Biochemist: The target is the archaeal RNA polymerase subunit Rpo4: MAKIKRMDPITTAEARTLLEREEENLNTFQEDVLRYLRKFSKLGEEKAKELVERLEKDFNIDKYVAVQIVNIMPEDVNTLKVLLPTGLLISEDTLKKIVDVISEYREK

The starting antibody Fv, numbered sequentially along each chain, is: VH: QVQLQESGAEVMKPGASVKISCKATGYTSTSNFMEWVKQRPGHGLEWIGEIVPDDGDTYYNEKFKGKATFTADTSSNTAYMQLSSLTSEDSAVYYCARRVNGIPYWGQGTTLTVSS VL: DIELTQSPATLSVTPGDSVSLSCRASQSVGTSLHWYQQKSHESPRLLIKYVNMLESGIPSRFSGSGSGTDFTLSINSVETEDFGMYFCQQVRSNPRTFGGGTKLEIK

A model of the two together, with the target as the first chain:
């Protein structure tokens, strides 16, 4: 049984990149996972990592929550609210800023 | 701490092309945006566009399409802007800026003079 | 393109005065509005991001307010180092655009 030494969340974009680097060496299961990640990943790896860091730094959002926000890329305040833990209180003004920050990373 | 060094001032003739360089030091990430901004006296600041050096993704302000071309050399952490078919309207100070976590770090500016 | 109109073009004040600088957008930019200071022969310096988020190292006498289309930069008790140009920038839509600037000068 492998021993887990550390478990940090990564975005779907990061997971996609990890598998793409080894694409010629993937087994059938890993190929299916990569196909899924290509379909649902919304940002490139480096942009996703940066956006997670901005959410943590500028808005003091826990890393696990920030990764989930970046994986979903909510388009409005109501969708963003659904991703927040119960009992986490963030002002409407701050929620609007978060949505606007996310919109900077959408492809045009 | 991020620092940007732009290439030195240029004096050019109409019709020529020029390539302005912007070298970043103080970090290793190439995924941050590099922006370019034009400033002329009386015309304020004009955003020319941006490049992500890592993947070469670019966006040009429509006003500068055909005038400006962005490239990047990730091995040297240097971004470039080429301005083609120079006219007197291109005489300005040109800034590069590197956005790191949403915070722009500006170069010192490159003065371009196009004399006819 | 989203046009930003700054007023007044020039504001002449005495150190110690409190001032407000206006930035009006041609259409809503939500909260995607930043303020810069530029002194003579220097690069622009970010003061405030997203309307009212004060950048690290910027004195607390600077503040921002507004939303949508109308924005204000306020300086409480202007100091001599505050004289220079002030620009707003919208980052909601590409191309990013700047206002024409307000010159803050000594009376």
């Amino acid at each position: 049984m492998a021993k887990i030494k550390r478990m940090d969340p990564i975005t779907t974009a990061e997971a996609r990149t990890l598998l793409e680097r080894e694409e010629e060496n993937l087994n059938t299961f890993q190929e299916d996972v990569l196909r899924y990640l290509r379909k649902f990943s919304k940002l490139g790896e480096e942009k996703a990592k940066e956006l997670v860091e901005r959410l943590e730094k500028d808005f003091n959002i826990d890393k696990y929550v920030a990764v989930q926000i970046v994986n979903i890329m909510p388009e409005d305040v109501n969708t963003l609210k659904v991703l927040l833990p119960t009992g986490l209180l963030i002002s409407e003004d701050t929620l609007k800023k978060i949505v606007d920050v996310i919109s900077e990373y959408r492809e045009k | 701490q991020v620092q940007l060094q732009e290439s030195g001032a240029e004096v050019m003739k109409p019709g020529a092309s020029v390539k302005i360089s912007c070298k970043a030091t103080g970090y290793t990430s190439t995924s941050n945006f590099m922006e370019w901004v034009k400033q002329r006296p009386g015309h304020g600041l004009e955003w020319i566009g941006e490049i992500v050096p890592d993947d070469g993704d670019t966006y040009y302000n429509e006003k500068f399409k055909g005038k400006a071309t962005f490239t990047a050399d990730t091995s040297s952490n240097t971004a470039y802007m080429q301005l083609s078919s120079l006219t007197s309207e291109d005489s300005a100070v040109y800034y590069c800026a590197r956005r790191v976590n949403g915070i722009p770090y500006w170069g010192q500016g490159t003065t371009l003079t196009v004399s006819s | 393109d989203i046009e930003l109109t700054q007023s007044p073009a020039t504001l002449s004040v005495t150190p110690g005065d409190s001032v407000s600088l206006s930035c009006r957008a041609s259409q809503s930019v939500g909260t995607s509005l930043h303020w810069y200071q530029q002194k003579s022969h220097e690069s622009p310096r970010l003061l405030i991001k997203y309307v009212n988020m004060l950048e690290s190292g910027i004195p607390s006498r600077f503040s921002g307010s507004g939303s949508g289309t109308d924005f204000t930069l306020s300086i409480n008790s202007v100091e001599t180092e505050d004289f220079g140009m002030y620009f707003c920038q919208q980052v909601r839509s590409n191309p990013r655009t700047f206002g024409g600037g307000t010159k803050l000068e000594i009376k």

Structural biologist: Every structure and binding outcome here is predicted by computer rather than measured.

Biochemist: With H: and L: marking the antibody's heavy and light chains, and target residues unprefixed, take L:asparagine 52 to arginine. This CDR-L2 residue hydrogen-bonds to Lys97. Does the variant bind less or more avidly than the parent sequence?

Structural biologist: Far less avidly, by prediction, and no reliable pose emerges. Arginine probably replaces a short hydrogen-bonding partner with a long, positive side chain that Lys97 repels.

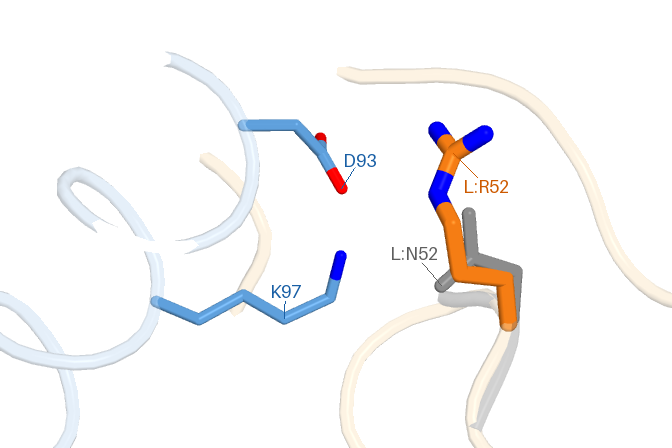
L:asparagine 52 to arginine, overlaid near Asp93 and Lys97, with the old side chain gray, the new one orange and target residues blue. Each close-up shows one of several predicted models, with close polar atoms joined by dashes; some don't hold up in repeat predictions, and the text doesn't count them.

Biochemist: In CDR-H3, H:Gly102 only grazes Arg54. Is H:glycine 102 to aspartate expected to enhance or reduce affinity?

Structural biologist: It is expected to reduce it greatly, leaving the placement uncertain. Pairing with Arg54 might seem attractive, but this spot may not accommodate a charged group. The contacts don't settle why.

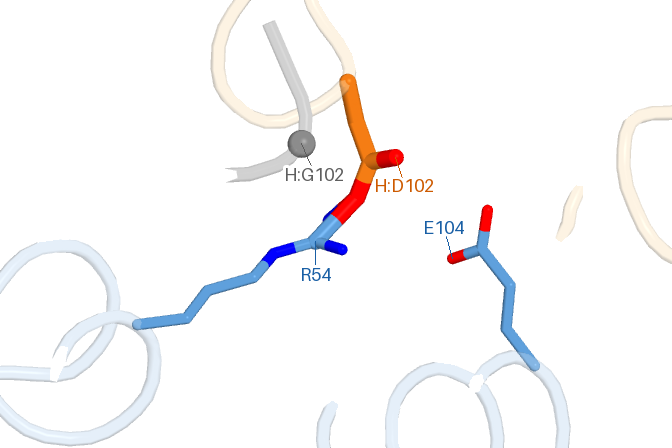
H:glycine 102 to aspartate, with Arg54 and Glu104.

Biochemist: Now combine H:glycine 102 to aspartate with H:asparagine 32 to arginine, in CDR-H1, where the asparagine hydrogen-bonds to the target's Glu50. How would you categorise the pair?

Structural biologist: Strongly affinity-reducing in the prediction, again without a dependable pose. The aspartate does comparable harm alone, so we learn only that the arginine doesn't rescue it.

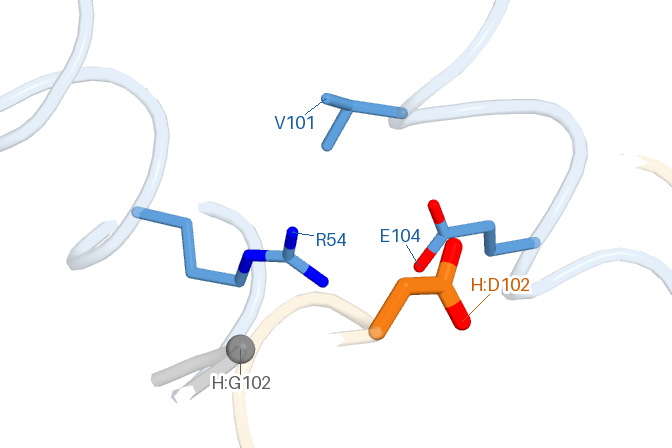
The pair's H:glycine 102 to aspartate substitution, overlaid near Arg54, Val101 and Glu104.

Biochemist: L:Arg96, in CDR-L3, forms a salt bridge with Glu104. How would L:arginine 96 to tyrosine change the interaction?

Structural biologist: It would weaken it, the model predicts, and the pose becomes uncertain. Tyrosine may leave Glu104 short of a partner, or its ring may fit poorly. The starting sequence remains the parent.

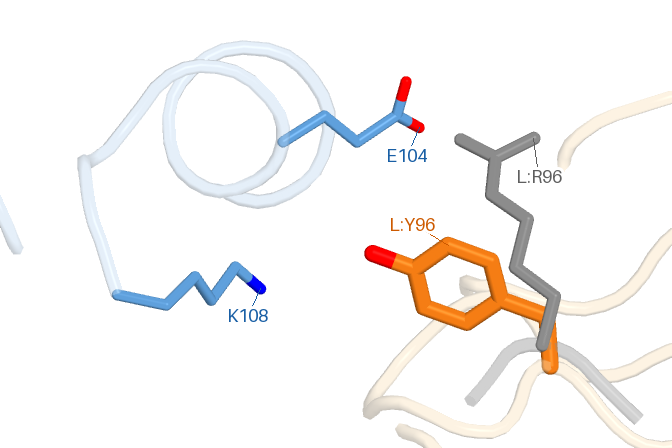
L:arginine 96 to tyrosine, overlaid near Glu104 and Lys108.

Biochemist: H:Phe33, in CDR-H1, hardly reaches Lys47. Does H:phenylalanine 33 to isoleucine gain or lose affinity?

Structural biologist: It gains predicted affinity and becomes the parent sequence. The pose shifts, and isoleucine packs against Glu46 and Lys47. H:Asn32 gains a backbone hydrogen bond to Glu46, and H:Glu50 forms salt bridges with Lys47 and Lys108, although H:Asn101 stops packing against Arg54. The smaller, branched side chain seems to let the loop settle against this helix.

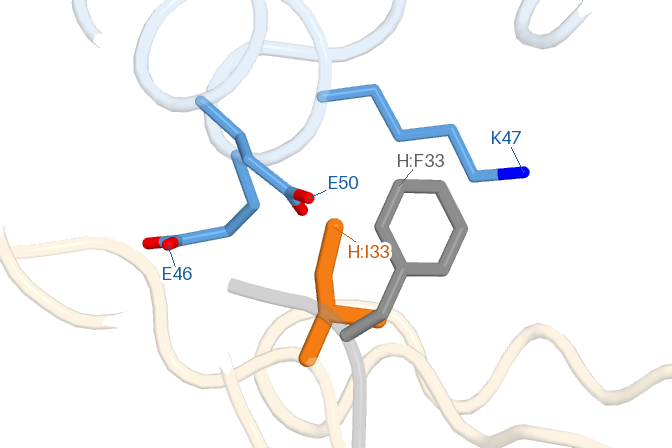
H:phenylalanine 33 to isoleucine, overlaid near the target's Glu46, Lys47 and Glu50.

Biochemist: H:Asn101, in CDR-H3, now has a backbone hydrogen bond to Glu53. Does H:asparagine 101 to arginine bind less or more avidly?

Structural biologist: Much less avidly, as modelled, with no trustworthy pose. A long, positive side chain may be unwelcome so near Arg54 and Lys57.

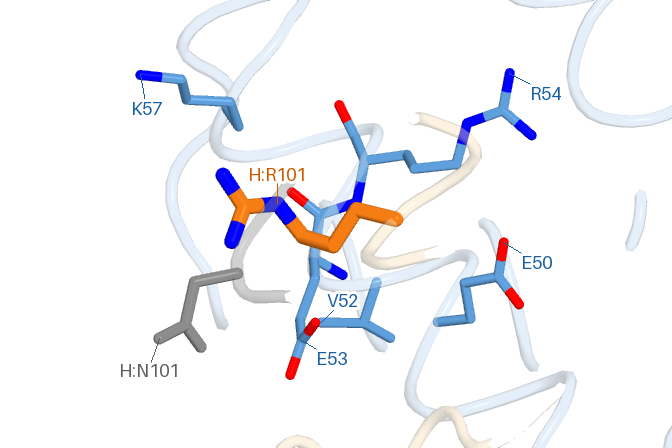
H:asparagine 101 to arginine, overlaid near Glu53, Arg54 and Lys57.

Biochemist: From that same asparagine, bonded to Glu53, is H:asparagine 101 to proline expected to be enhancing or reducing?

Structural biologist: It is expected to be enhancing, and it is carried forward. Proline packs against Lys57, H:Val100 meets the target's Glu50, and H:Ser29 hydrogen-bonds to Glu53. On the other hand, H:Glu50 loses its bridge to Lys108, and L:Arg96 approaches the like-charged Arg54. The compact ring plausibly steadies the loop in a shape that fits.

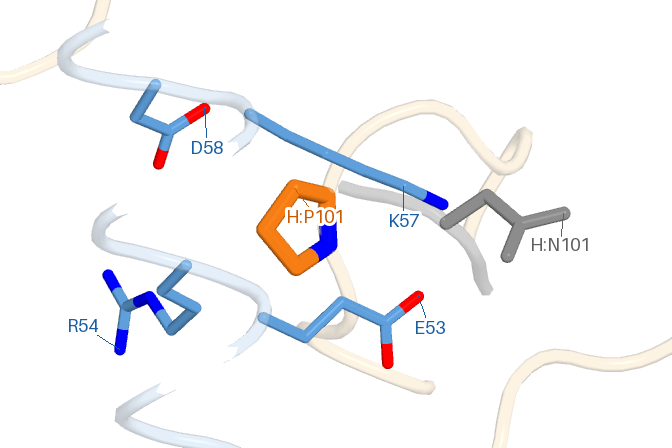
H:asparagine 101 to proline, overlaid near Glu53, Arg54, Lys57 and Asp58.

Biochemist: Categorise H:aspartate 54 to threonine together with H:valine 100 to alanine. The CDR-H2 aspartate lies against Glu46 with a backbone hydrogen bond, despite their like charges, and the valine packs against the target's Glu50.

Structural biologist: Roughly affinity-neutral in the prediction, so the parent sequence stays. Threonine packs and hydrogen-bonds with Glu46 without the repulsion, while alanine merely brushes Arg54. Elsewhere, H:Gly102 gains a backbone bond to Asp58, H:Asn32 loses its bond to Glu46, and L:Tyr50 trades Arg54 for Glu104 as its hydrogen-bond partner. Gains and losses may cancel.

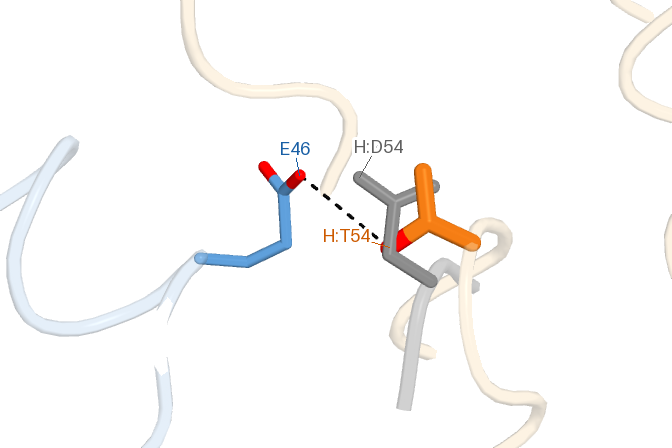
The pair's H:aspartate 54 to threonine substitution, with Glu46.

Biochemist: How would H:asparagine 32 to aspartate change the interaction, given the asparagine's backbone hydrogen bond to Glu46?

Structural biologist: It is predicted to weaken it. The bond disappears and aspartate scarcely contacts Glu46. The shape is nearly unchanged, so repulsion between the two acids is the likely cause.

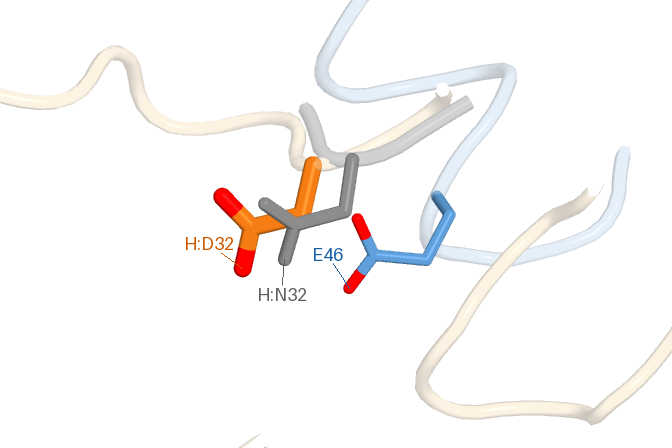
H:asparagine 32 to aspartate, with Glu46.

Biochemist: L:Arg92, in CDR-L3, makes a salt bridge with Asp100. Does L:arginine 92 to methionine gain or lose affinity?

Structural biologist: It loses a great deal of predicted affinity, and no convincing pose is found. Methionine is long and flexible too, but lacks the guanidinium group that presumably holds Asp100.

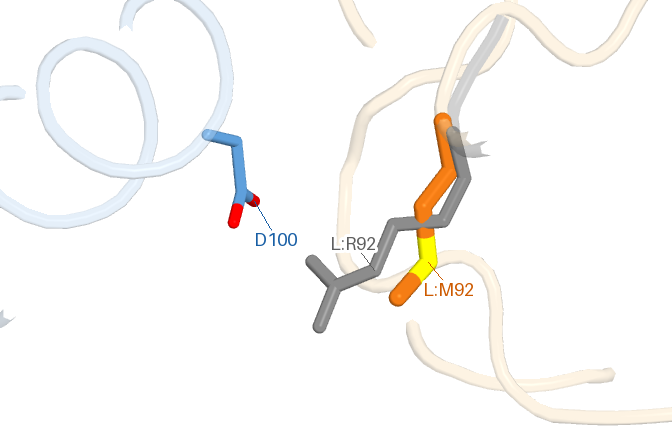
L:arginine 92 to methionine, overlaid near Asp100.

Biochemist: Take H:isoleucine 33 to leucine with L:threonine 31 to glutamine. The isoleucine packs against Glu46 and Lys47. The CDR-L1 threonine rests on Lys97 and hydrogen-bonds to Asp100 through both backbone and side chain. Is binding less or more avid?

Structural biologist: Far less avid, the model suggests, and the placement is unreliable. Both substitutions remove a beta-branched side chain from a close contact, which could spoil the fit, but I can't assign the loss to either.

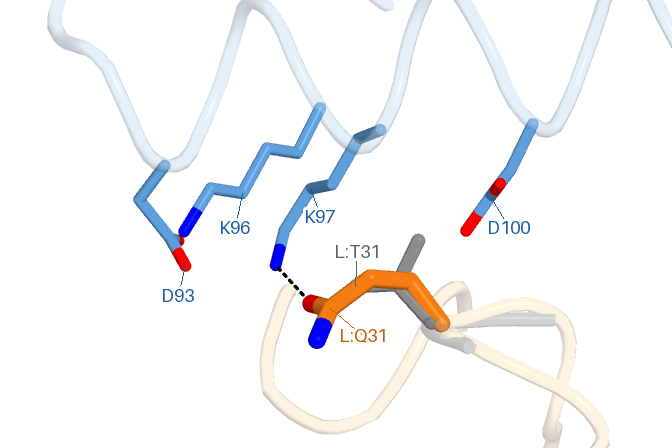
The pair's L:threonine 31 to glutamine substitution, with Lys96, Lys97 and Asp100.

Biochemist: And H:isoleucine 33 to lysine alone, at that contact with Glu46 and Lys47? Is it expected to enhance or reduce affinity?

Structural biologist: It is expected to reduce it sharply. The new lysine sits near Lys47, the pose shifts, and CDR-H1 loses hydrogen bonds from H:Ser29 and H:Thr30 to Glu53 and from H:Asn32 to Glu46. Repulsion and lost packing probably dislodge the loop.

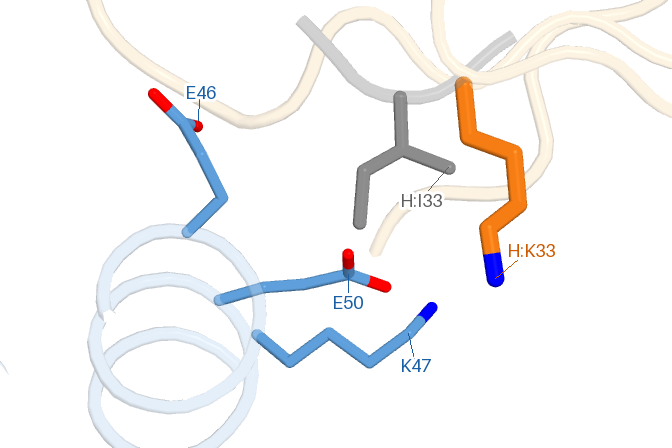
H:isoleucine 33 to lysine, with the target's Glu46, Lys47 and Glu50.

Biochemist: H:Pro101 packs against Lys57. How do you categorise H:proline 101 to tyrosine?

Structural biologist: Affinity-reducing, as computed. Tyrosine reaches both Glu53 and Lys57, and L:Met53 gains packing on Asp58, but H:Ser31 loses its hydrogen bond to the target's Glu50 and H:Val100 loses its packing there. A larger side chain apparently adds local contact at its neighbours' expense.

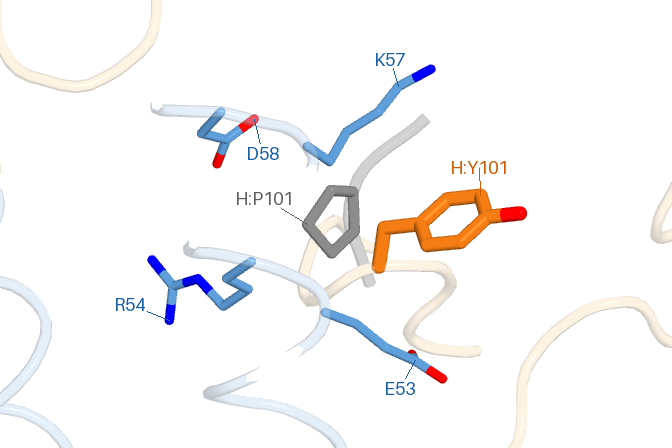
H:proline 101 to tyrosine, with Glu53, Arg54, Lys57 and Asp58.

Biochemist: Returning to the salt bridge with Asp100, how would L:arginine 92 to leucine change the interaction?

Structural biologist: It would greatly weaken the modelled interaction, leaving no clear pose. Like methionine, leucine offers the carboxylate no polar partner, which suggests hydrophobic bulk can't replace the bridge.

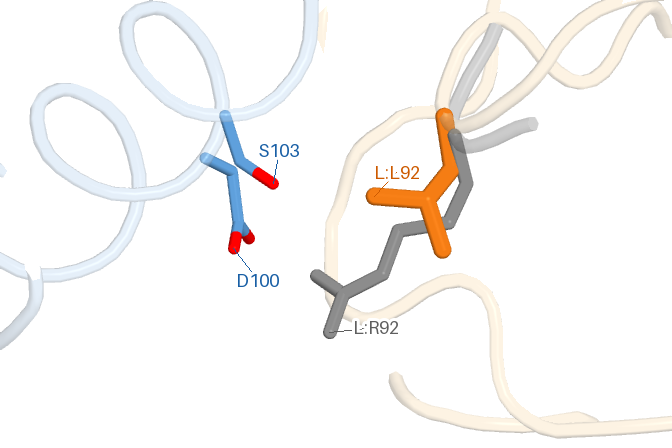
L:arginine 92 to leucine, overlaid near Asp100 and Ser103.

Biochemist: Consider L:arginine 92 to lysine, at that same bridge, with H:serine 31 to glycine. The serine packs against the target's Glu50 and hydrogen-bonds to it. Is affinity gained or lost?

Structural biologist: Predicted affinity falls steeply. Lysine misses Asp100 and only skims Glu107, while glycine just brushes Glu46. H:Thr30 loses its bond to Glu53, and H:Asn32 and H:Ile33 lose their hold on Glu46. Keeping the positive charge doesn't preserve the bridge here, though either substitution could be responsible.

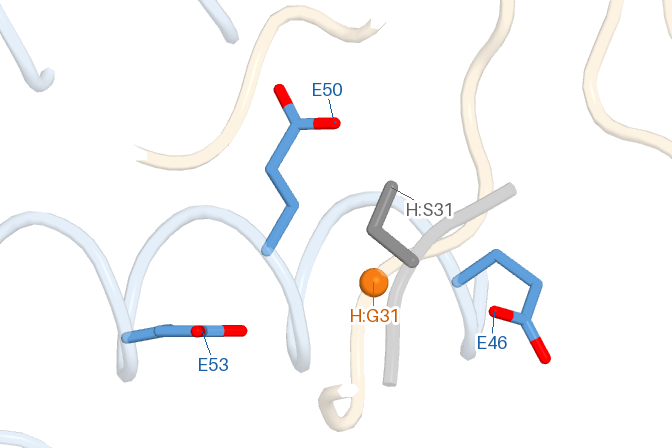
The pair's H:serine 31 to glycine substitution, with the target's Glu46, Glu50 and Glu53.

Biochemist: Take L:tyrosine 50 to methionine with L:valine 91 to serine. The CDR-L2 tyrosine hydrogen-bonds to Arg54 and packs against Phe59, Lys97 and Val101. The CDR-L3 valine touches Glu104. Does this variant bind less or more avidly?

Structural biologist: More avidly, by prediction, so it becomes the parent sequence. Methionine keeps the packing on Lys97 and Val101, and L:Met53 gains contact with Asp58. The new serine and L:Ser32 both hydrogen-bond to Glu104. L:Arg96 gives up its bridge to Glu104, but neither it nor H:Arg99 crowds Arg54 any longer. Hydroxyl partners for Glu104 and reduced repulsion may explain the gain, which belongs to the pair.

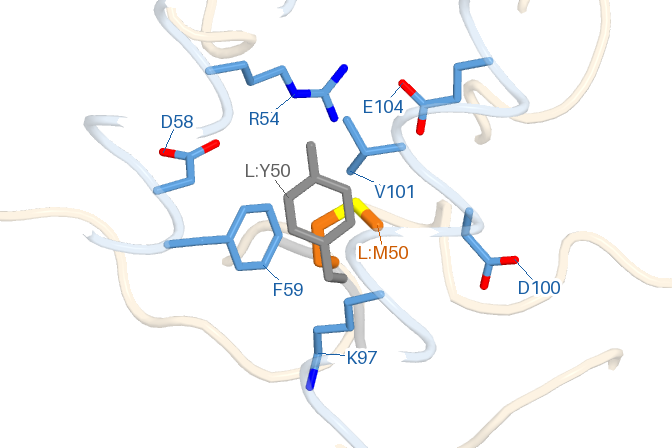
The pair's L:tyrosine 50 to methionine substitution, with Arg54, Phe59, Lys97, Val101 and Glu104.

Biochemist: H:Gly102 has no lasting target contact in this parent. Is H:glycine 102 to proline expected to be enhancing or reducing?

Structural biologist: It is expected to be neither, and glycine stays. Proline makes no persistent contact either. Its tolerance hints that aspartate's trouble was charge rather than the loss of glycine, although the parent differed then.

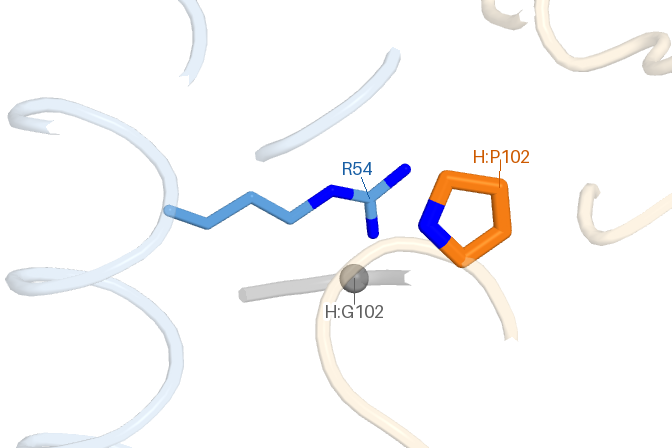
H:glycine 102 to proline, with Arg54.

Biochemist: Which design comes out best overall?

Structural biologist: The one carrying H:Ile33, H:Pro101, L:Met50 and L:Ser91. It is predicted to bind far better than the start, with a confidently modelled interface: VH: QVQLQESGAEVMKPGASVKISCKATGYTSTSNIMEWVKQRPGHGLEWIGEIVPDDGDTYYNEKFKGKATFTADTSSNTAYMQLSSLTSEDSAVYYCARRVPGIPYWGQGTTLTVSS VL: DIELTQSPATLSVTPGDSVSLSCRASQSVGTSLHWYQQKSHESPRLLIKMVNMLESGIPSRFSGSGSGTDFTLSINSVETEDFGMYFCQQSRSNPRTFGGGTKLEIK

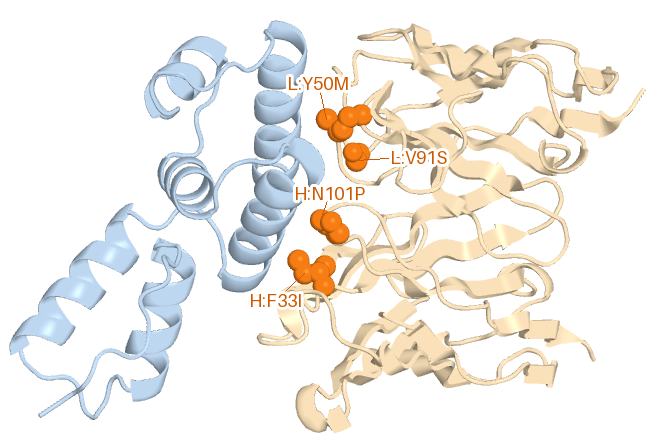
The final complex, with the target pale blue, the binder pale orange and the side chains that differ from the start as orange spheres.

Biochemist: So what does this target want from a binder?

Structural biologist: The predictions favor a close fit against highly charged helices. The heavy chain covers the stretch from Glu46 to Arg54. It does best with branched, nonpolar H:Ile33 against Glu46 and Lys47, neutral H:Asn32, and compact H:Pro101, which ends up against Arg54. H:Ser29 and H:Thr30 hydrogen-bond to Glu53, H:Glu50 pairs with Lys47, and H:Arg99 pairs with the target's Glu50.

On the light chain, they favor L:Arg92 and L:Thr31 at Asp100, L:Asn52 at Lys97, and L:Lys49 at Asp58. The best design also sets methionines at L:50 and L:53 over the patch formed by Phe59, Lys97 and Val101, and offers Glu104 small hydroxyl side chains at L:32 and L:91.

They disfavor positive charge at H:33, H:101 and L:52, aspartate at H:32 and H:102, aromatic rings at H:33, H:101 and L:96, and hydrophobic replacements for L:Arg92. Because acids and bases lie side by side on this surface, a charge added to meet one residue risks repelling the next.